# Side-chain replacements in an antibody Fv against DNA protection during starvation protein 1

The target was DNA protection during starvation protein 1: MAKAPKKSSPASSAGKVPKKGGAVVAQESGSRNAPIINIGIERQDRAAIAEGLSRVLADTYTLYLTTHNFHWNVTGPHFNSLHAMFMGQYTELWGATDVLAERIRALGHYAPGSYAEFSKIATVPDVPQNPPKAMEMVRILVKGHETVSRIAREFIPVAEEAGDDPTADMLTARCTVHDQTAWMLRSLLED

The starting Fv, numbered sequentially along each chain, was: VH: QVQLVQSEAEVKKPGSSVKVSCKASGGKKSSKLISWVRQAPGQGLEWMGGIYPKYGAANYAQKFQGRVTITADKSTSTAYMELSSLRSEDTAVYYCARISYKRSGKVYFFLDYWGQGTLVTVSS VL: DIQMTQSPSSLSASVGDRVTITCRASQSVLSGLNWYQQKPGKAPKLLIYAASILQSGVPSRFSGSGSGTDFTLTISSLQPEDFATYYCQQFFHPIRTFGQGTKVEIK

All structures and changes in binding described here came from computation, not experiment.

## Design 1: VL L30Y

With VL L30Y, predicted binding was weaker than for the starting Fv, which remained the template. Leu30, in CDR-L1, had only grazed target Lys120 and Ile121. The tyrosine variant could not be placed reliably on the target, so its contacts offered no explanation.

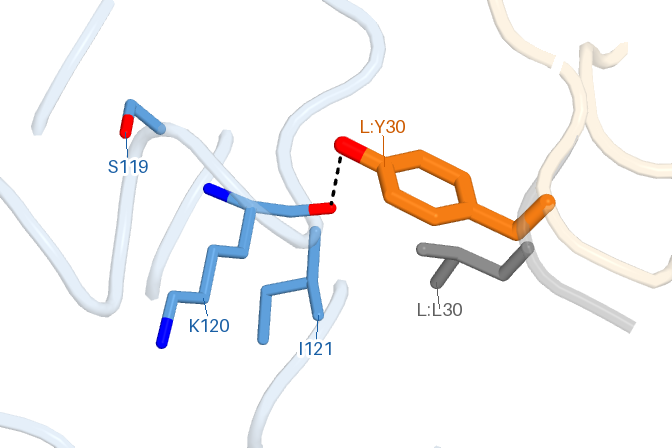
VL L30Y near target Ser119, Lys120 and Ile121, with the old side chain gray, the new one orange and target residues blue. Throughout, dashed lines are the polar contacts of just the one model drawn; the text goes by what most predictions agree on, which may be fewer bonds.

## Design 2: VH Y52A + VL F92Y + VL R96L

These three replacements reduced predicted binding and were dropped. VH Tyr52 had rested against target Arg153. VL Phe92 had lain against target Arg55, Ile121 and Thr123, with a backbone hydrogen bond to Arg55, while VL Arg96 formed a salt bridge with target Glu154. No dependable model of the new complex emerged. Leucine cannot make that salt bridge and alanine offers little packing surface, so either might have contributed.

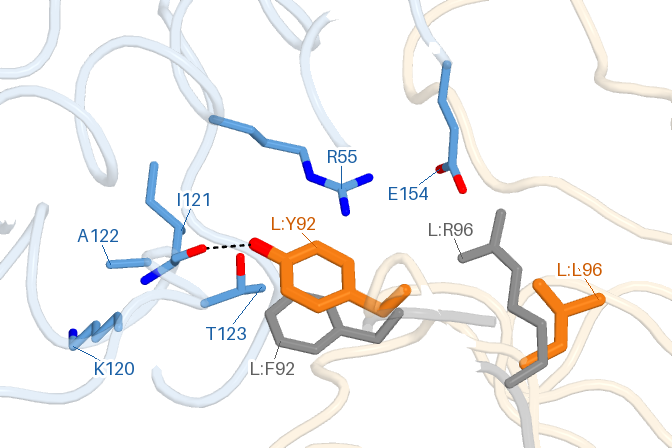
VL F92Y + VL R96L with target Arg55, Lys120, Ile121, Ala122, Thr123 and Glu154.

## Design 3: VH Y52F + VL P94R

Predicted binding fell with VH Y52F + VL P94R, and the template stayed as it was. The first replacement removed only a hydroxyl from the ring beside target Arg153. The second put a long, positive side chain where proline had nestled against target Thr123, Arg150 and Ile151. Crowding or repulsion from Arg150 was plausible, but the variant's position was too uncertain to tell.

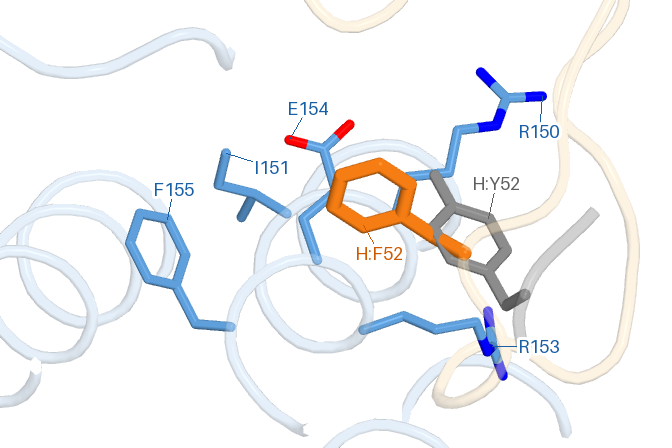
VH Y52F, laid onto the earlier design's pose, with target Arg150, Ile151, Arg153, Glu154 and Phe155.

## Design 4: VH Y101F

VH Y101F made predicted binding much stronger, and this design became the template. Tyr101, in CDR-H3, had hydrogen-bonded to target Glu161 and the backbone of Pro157 while packing against Val158 and Glu161. Phenylalanine gave up those bonds and lay against all three residues. Nearby, VH Arg103 gained contact with target Val158 and a salt bridge to Glu161, while VH Leu33 lost touch with target Glu154.

A hydroxyl must shed water to enter an interface, and its new bonds do not always repay that cost. This patch of helix apparently suited a plain hydrophobic ring better.

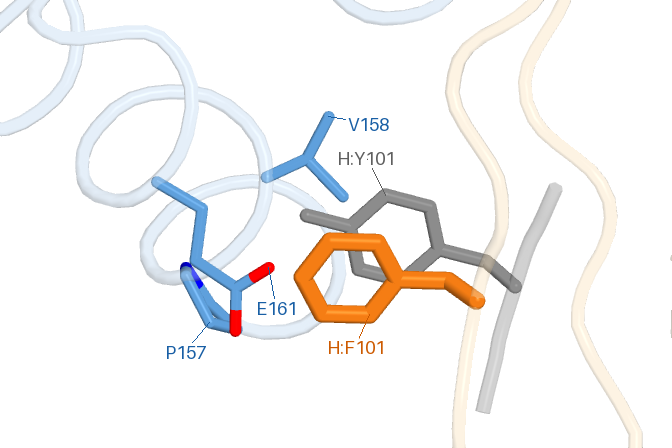
VH Y101F with target Pro157, Val158 and Glu161.

## Design 5: VH F101Y + VH V107Y + VH F109I

Predicted binding was far weaker with these CDR-H3 replacements, and none was kept. Phe101 had covered target Pro157, Val158 and Glu161. Val107 had fitted among target Ala48, Phe155 and Val158, and Phe109 against Glu154, Phe155 and Val158. The variant yielded no trustworthy complex. Restoring Tyr101 undid the previous gain, and a bulkier residue at 107 or a smaller one at 109 may have further spoiled the fit.

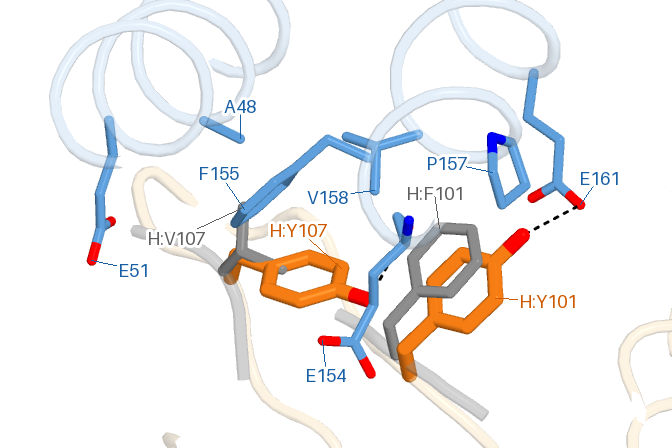
VH V107Y + VH F101Y with target Ala48, Glu51, Glu154, Phe155, Pro157, Val158 and Glu161.

## Design 6: VH V107T + VL H93F

This pair left predicted binding essentially unchanged and was not adopted. Threonine has nearly the shape of valine, and VH Thr107 preserved both the packing against target Phe155 and Val158 and the backbone hydrogen bond to Glu51. At target Ala48, a hydrogen bond to the backbone took the place of packing. VL Phe93 leaned on target Thr123 just as histidine had.

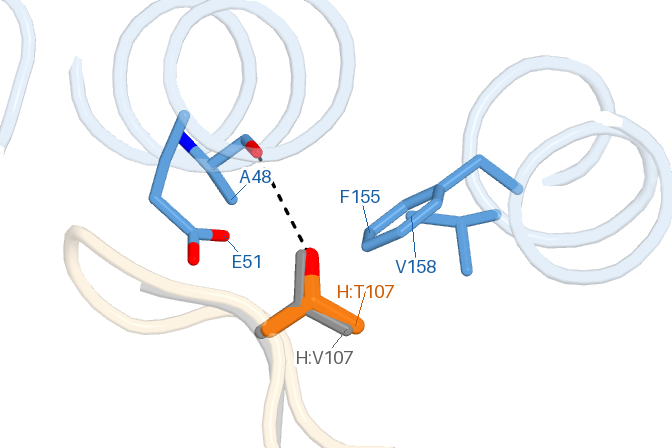
VH V107T with target Ala48, Glu51, Phe155 and Val158.

## Design 7: VH R103H + VL R96K

There was no clear change in predicted binding with VH R103H + VL R96K, so the template stood. VH Arg103 had bridged target Asp45 and Glu161 and touched Val158 and Ala162. The shorter histidine settled against Gln44, Asp45 and Ala48, hydrogen-bonding to Asp45, and VH Gly105 lost its backbone bond to target Gln44. VL Lys96 retained the salt bridge to target Glu154, suggesting that either positive side chain could serve there.

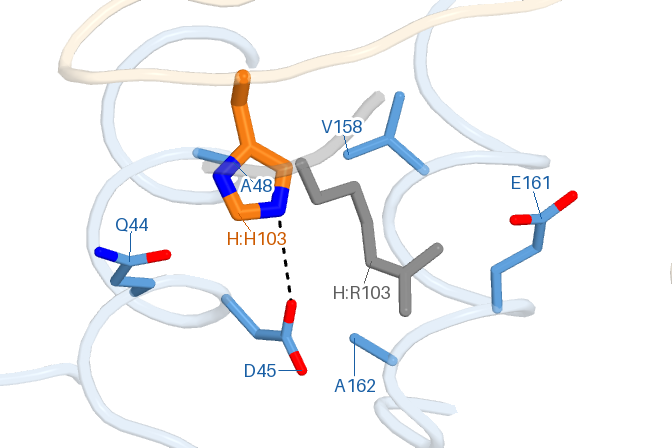
VH R103H with target Gln44, Asp45, Ala48, Val158, Glu161 and Ala162.

## Design 8: VH K32R + VH V107T + VL P94T

Together, these replacements improved predicted binding, and all three entered the template. VH Lys32 had no consistent partner in the preceding template, whereas arginine formed a salt bridge with target Glu161. VH Thr107 again bonded to the backbone of target Ala48. VL Thr94 kept proline's packing against target Arg150 and Ile151, adding a hydrogen bond to Arg150 and contact with Glu154. VH Arg103 also gained packing against target Asp45.

Since V107T had been part of a neutral pair in design 6, the other two replacements seemed likelier sources of the gain, though neither was isolated.

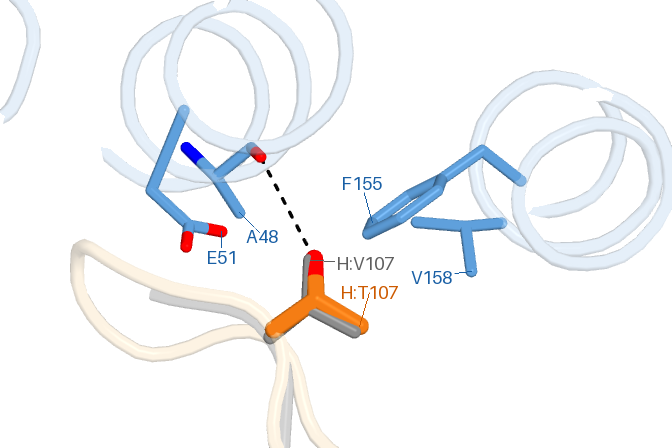
VH V107T with target Ala48, Glu51, Phe155 and Val158.

## Design 9: VH R32N + VL R96Y

Predicted binding dropped sharply with VH R32N + VL R96Y, and both were discarded. VH Arg32 had paired with target Glu161, and VL Arg96 with target Glu154. The variant's placement was unreliable, but neither neutral side chain could form a salt bridge. This acidic stretch probably needed positive partners, although the two losses could not be weighed separately.

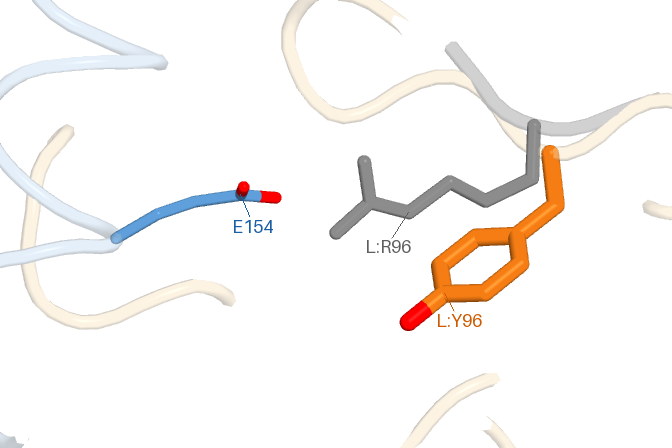
VL R96Y, laid onto the earlier design's pose, with target Glu154.

## Design 10: VH R103L + VH T107H

VH R103L + VH T107H gave weaker predicted binding and was set aside. Leu103 touched only target Glu161 and Ala162, losing arginine's salt bridge to Asp45 and its packing against Ala48 and Val158. His107 still hydrogen-bonded to target Ala48 and Glu51, and packed against Glu51 and Phe155, but no longer met Val158. Leaving Asp45 unpaired or Val158 less covered could each have explained the decline.

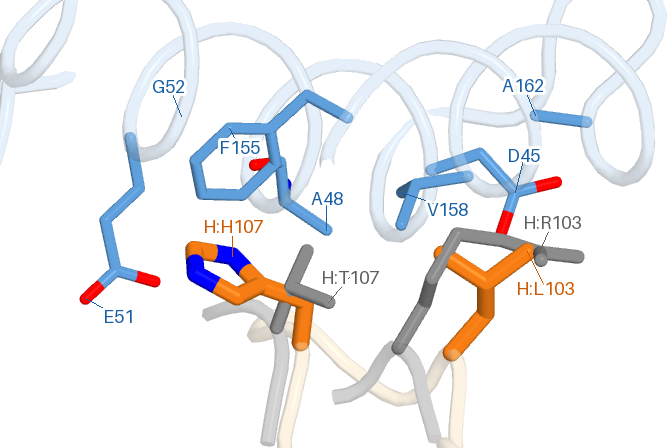
VH R103L + VH T107H with target Asp45, Ala48, Glu51, Gly52, Phe155, Val158 and Ala162.

## Design 11: VH A57Q + VL L30W

Predicted binding was reduced by this pair, which was not carried forward. VH Gln57, in CDR-H2, kept alanine's packing against target Arg153 and added hydrogen bonds to Arg153 and Asp179. VL Trp30 reached target Gly21, Gly22, Ala23 and Lys120, where leucine had only brushed Lys120 and Ile121. These added contacts did not explain the loss, though it echoed design 1, which also put an aromatic ring at VL 30.

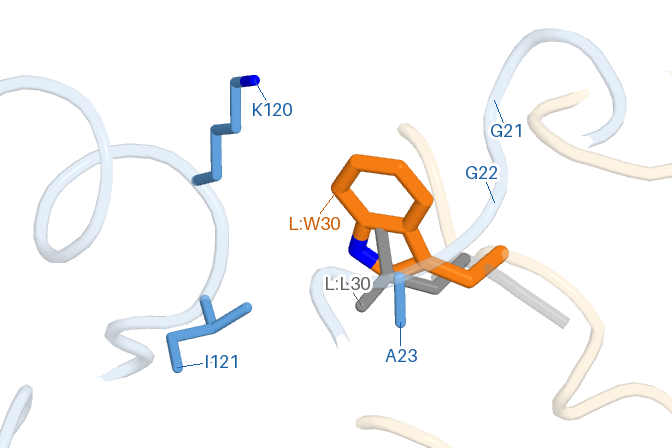
VL L30W with target Gly21, Gly22, Ala23, Lys120 and Ile121.

## Design 12: VH Y52L + VL H93F

With VH Y52L + VL H93F, predicted binding stayed about level and the template was retained. VH Tyr52 had touched target Arg153 and Pro157, and leucine held on to Arg153 alone. VL Phe93 again matched histidine's contact with target Thr123. An aromatic ring thus seemed dispensable at VH 52.

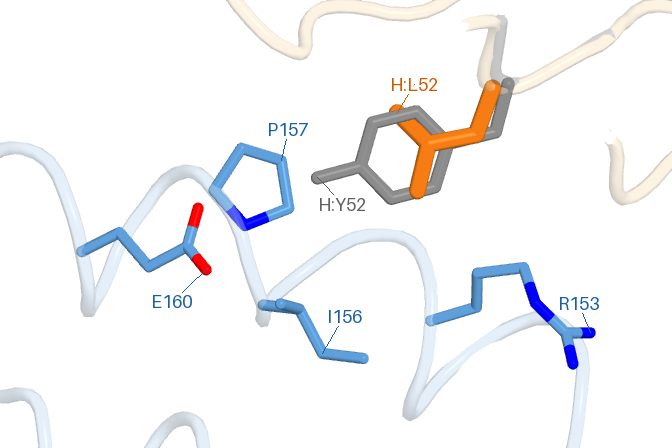
VH Y52L with target Arg153, Ile156, Pro157 and Glu160.

## Design 13: VH A57S

On its own, VH A57S made no appreciable difference to predicted binding and was not taken up. Serine kept alanine's packing against target Arg153 and added a hydrogen bond to it, while VH Tyr55 gained one to target Glu160. These bonds may have been worth little more than the bonds to water they replaced.

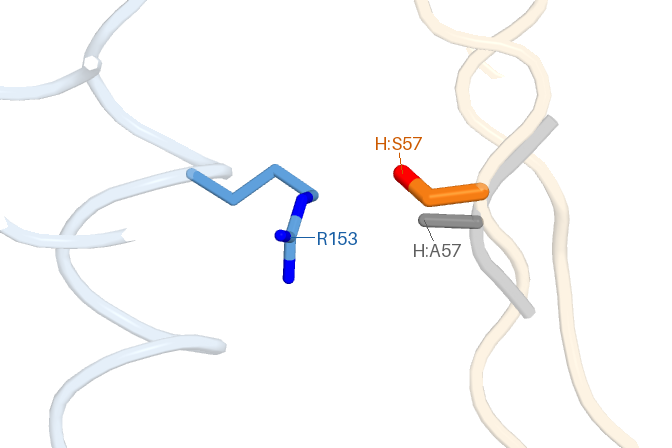
VH A57S with target Arg153.

## Design 14: VH S104I + VL G32Y

Predicted binding grew stronger with VH S104I + VL G32Y, making this the new template. VH Ile104 only skimmed target Gln44, as serine had. VL Gly32 had made no lasting contact, but tyrosine packed against target Arg55 and hydrogen-bonded to Glu51. Elsewhere, VH Arg103 gained a backbone hydrogen bond to target Gln44, and VH Tyr52 lost contact with target Pro157.

Tyrosine suited the site chemically, offering a flat face to the arginine and a hydroxyl to the glutamate. It was the more obvious contributor, but an effect of Ile104 on the loop could not be excluded.

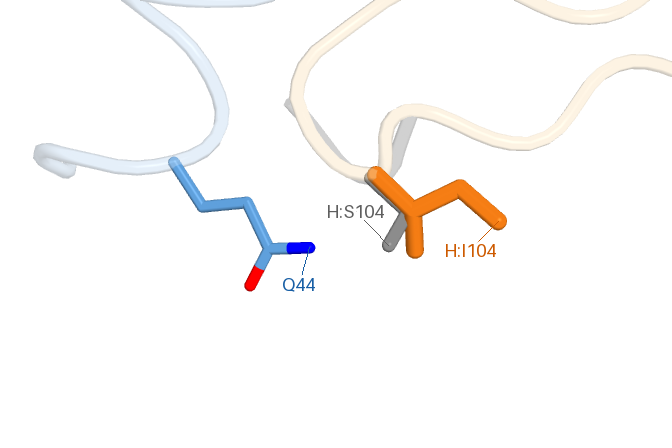
VH S104I with target Gln44.

## Design 15: VH T107V + VL T94I

These replacements weakened predicted binding, so both threonines stayed. VH Val107 packed against target Ala48, Phe155 and Val158 but lacked the hydrogen bond to Ala48. VL Ile94 still touched target Arg150 and Ile151 but lost the bond to Arg150 and the contact with Glu154. VL Ile95 also lost contact with Arg150, although VH Arg103 regained a salt bridge to target Glu161. Given design 6, position 94 was the likelier cause.

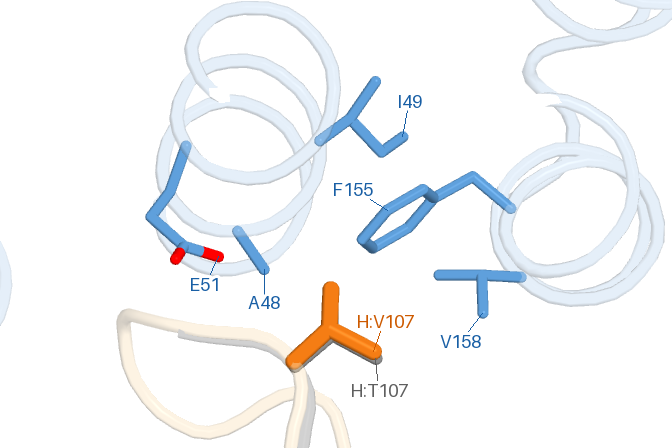
VH T107V with target Ala48, Ile49, Glu51, Phe155 and Val158.

## Design 16: VH A57S + VL F91A

VH A57S + VL F91A improved predicted binding, and both joined the template. The contacts did not show why. VH Ser57 packed against target Arg153 as alanine had, and neither residue at VL 91 touched the target consistently. A57S had been neutral on an earlier template, which hinted that removing the ring at VL 91 helped indirectly, perhaps by giving neighboring loops room to settle.

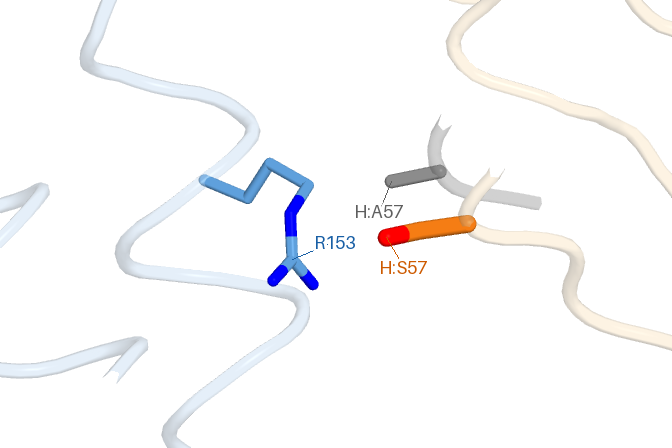
VH A57S with target Arg153.

## Design 17: VL T94E

Predicted binding was weaker with VL T94E, and threonine was kept. Glutamate turned the hydrogen bond to target Arg150 into a salt bridge but lost the packing against Ile151. VL Tyr32 also lost its packing against target Arg55, and VL Ile95 against Arg150. The longer, charged side chain probably disturbed the local fit by more than its salt bridge could offset.

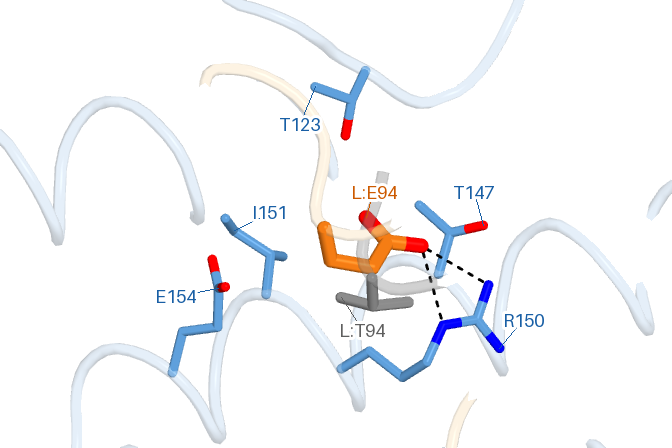
VL T94E with target Thr123, Thr147, Arg150, Ile151 and Glu154.

## The final design

Design 16 was the best overall, with far stronger predicted binding than the starting Fv and a confidently modelled interface. It carried VH K32R + A57S + Y101F + S104I + V107T and VL G32Y + F91A + P94T.

Its sequence was: VH: QVQLVQSEAEVKKPGSSVKVSCKASGGKKSSRLISWVRQAPGQGLEWMGGIYPKYGSANYAQKFQGRVTITADKSTSTAYMELSSLRSEDTAVYYCARISFKRIGKTYFFLDYWGQGTLVTVSS VL: DIQMTQSPSSLSASVGDRVTITCRASQSVLSYLNWYQQKPGKAPKLLIYAASILQSGVPSRFSGSGSGTDFTLTISSLQPEDFATYYCQQAFHTIRTFGQGTKVEIK

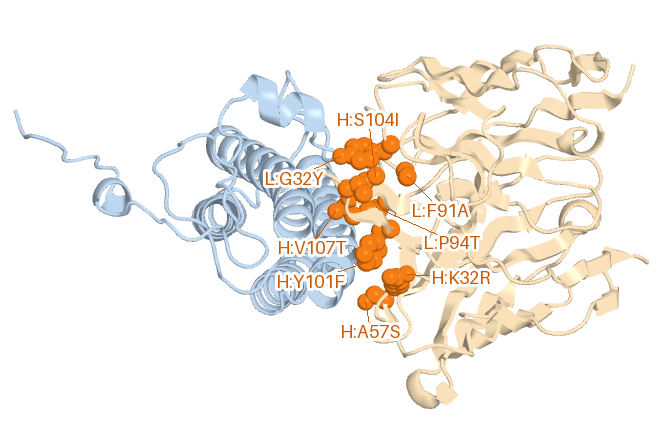
The final complex, with the target pale blue, the binder pale orange and side chains that differ from the start as orange spheres.

## What this target wanted from a binder

The predictions favored hydrophobic cover for target Phe155, Pro157 and Val158, supplied by phenylalanines at VH 101 and 109 and a compact, branched residue, threonine or valine, at VH 107. Phenylalanine over tyrosine at VH 101 was the clearest single gain.

Around that core, they favored positive side chains facing acids: VH Arg32 at target Glu161, VH Lys54 at Glu160, and VL Arg96 or lysine at Glu154. VH 103 seemed to need a polar partner for target Asp45, either arginine or histidine. The best models also had VL Tyr32 and Phe92 against target Arg55, a small hydroxyl-bearing residue at VL 94 beside Arg150, and alanine at VL 91. VH 52 and VL 93 appeared more tolerant.

The choices to avoid, by these predictions, were tyrosine at VH 101 or VL 30 and glutamate at VL 94. Evidence from combined replacements also argued against neutralizing the salt-bridging arginines, and against tryptophan at VL 30, rings at VH 107, and arginine or isoleucine at VL 94. Extra hydrogen bonds or salt bridges alone were no guarantee of stronger predicted binding, particularly when they came at the expense of packing.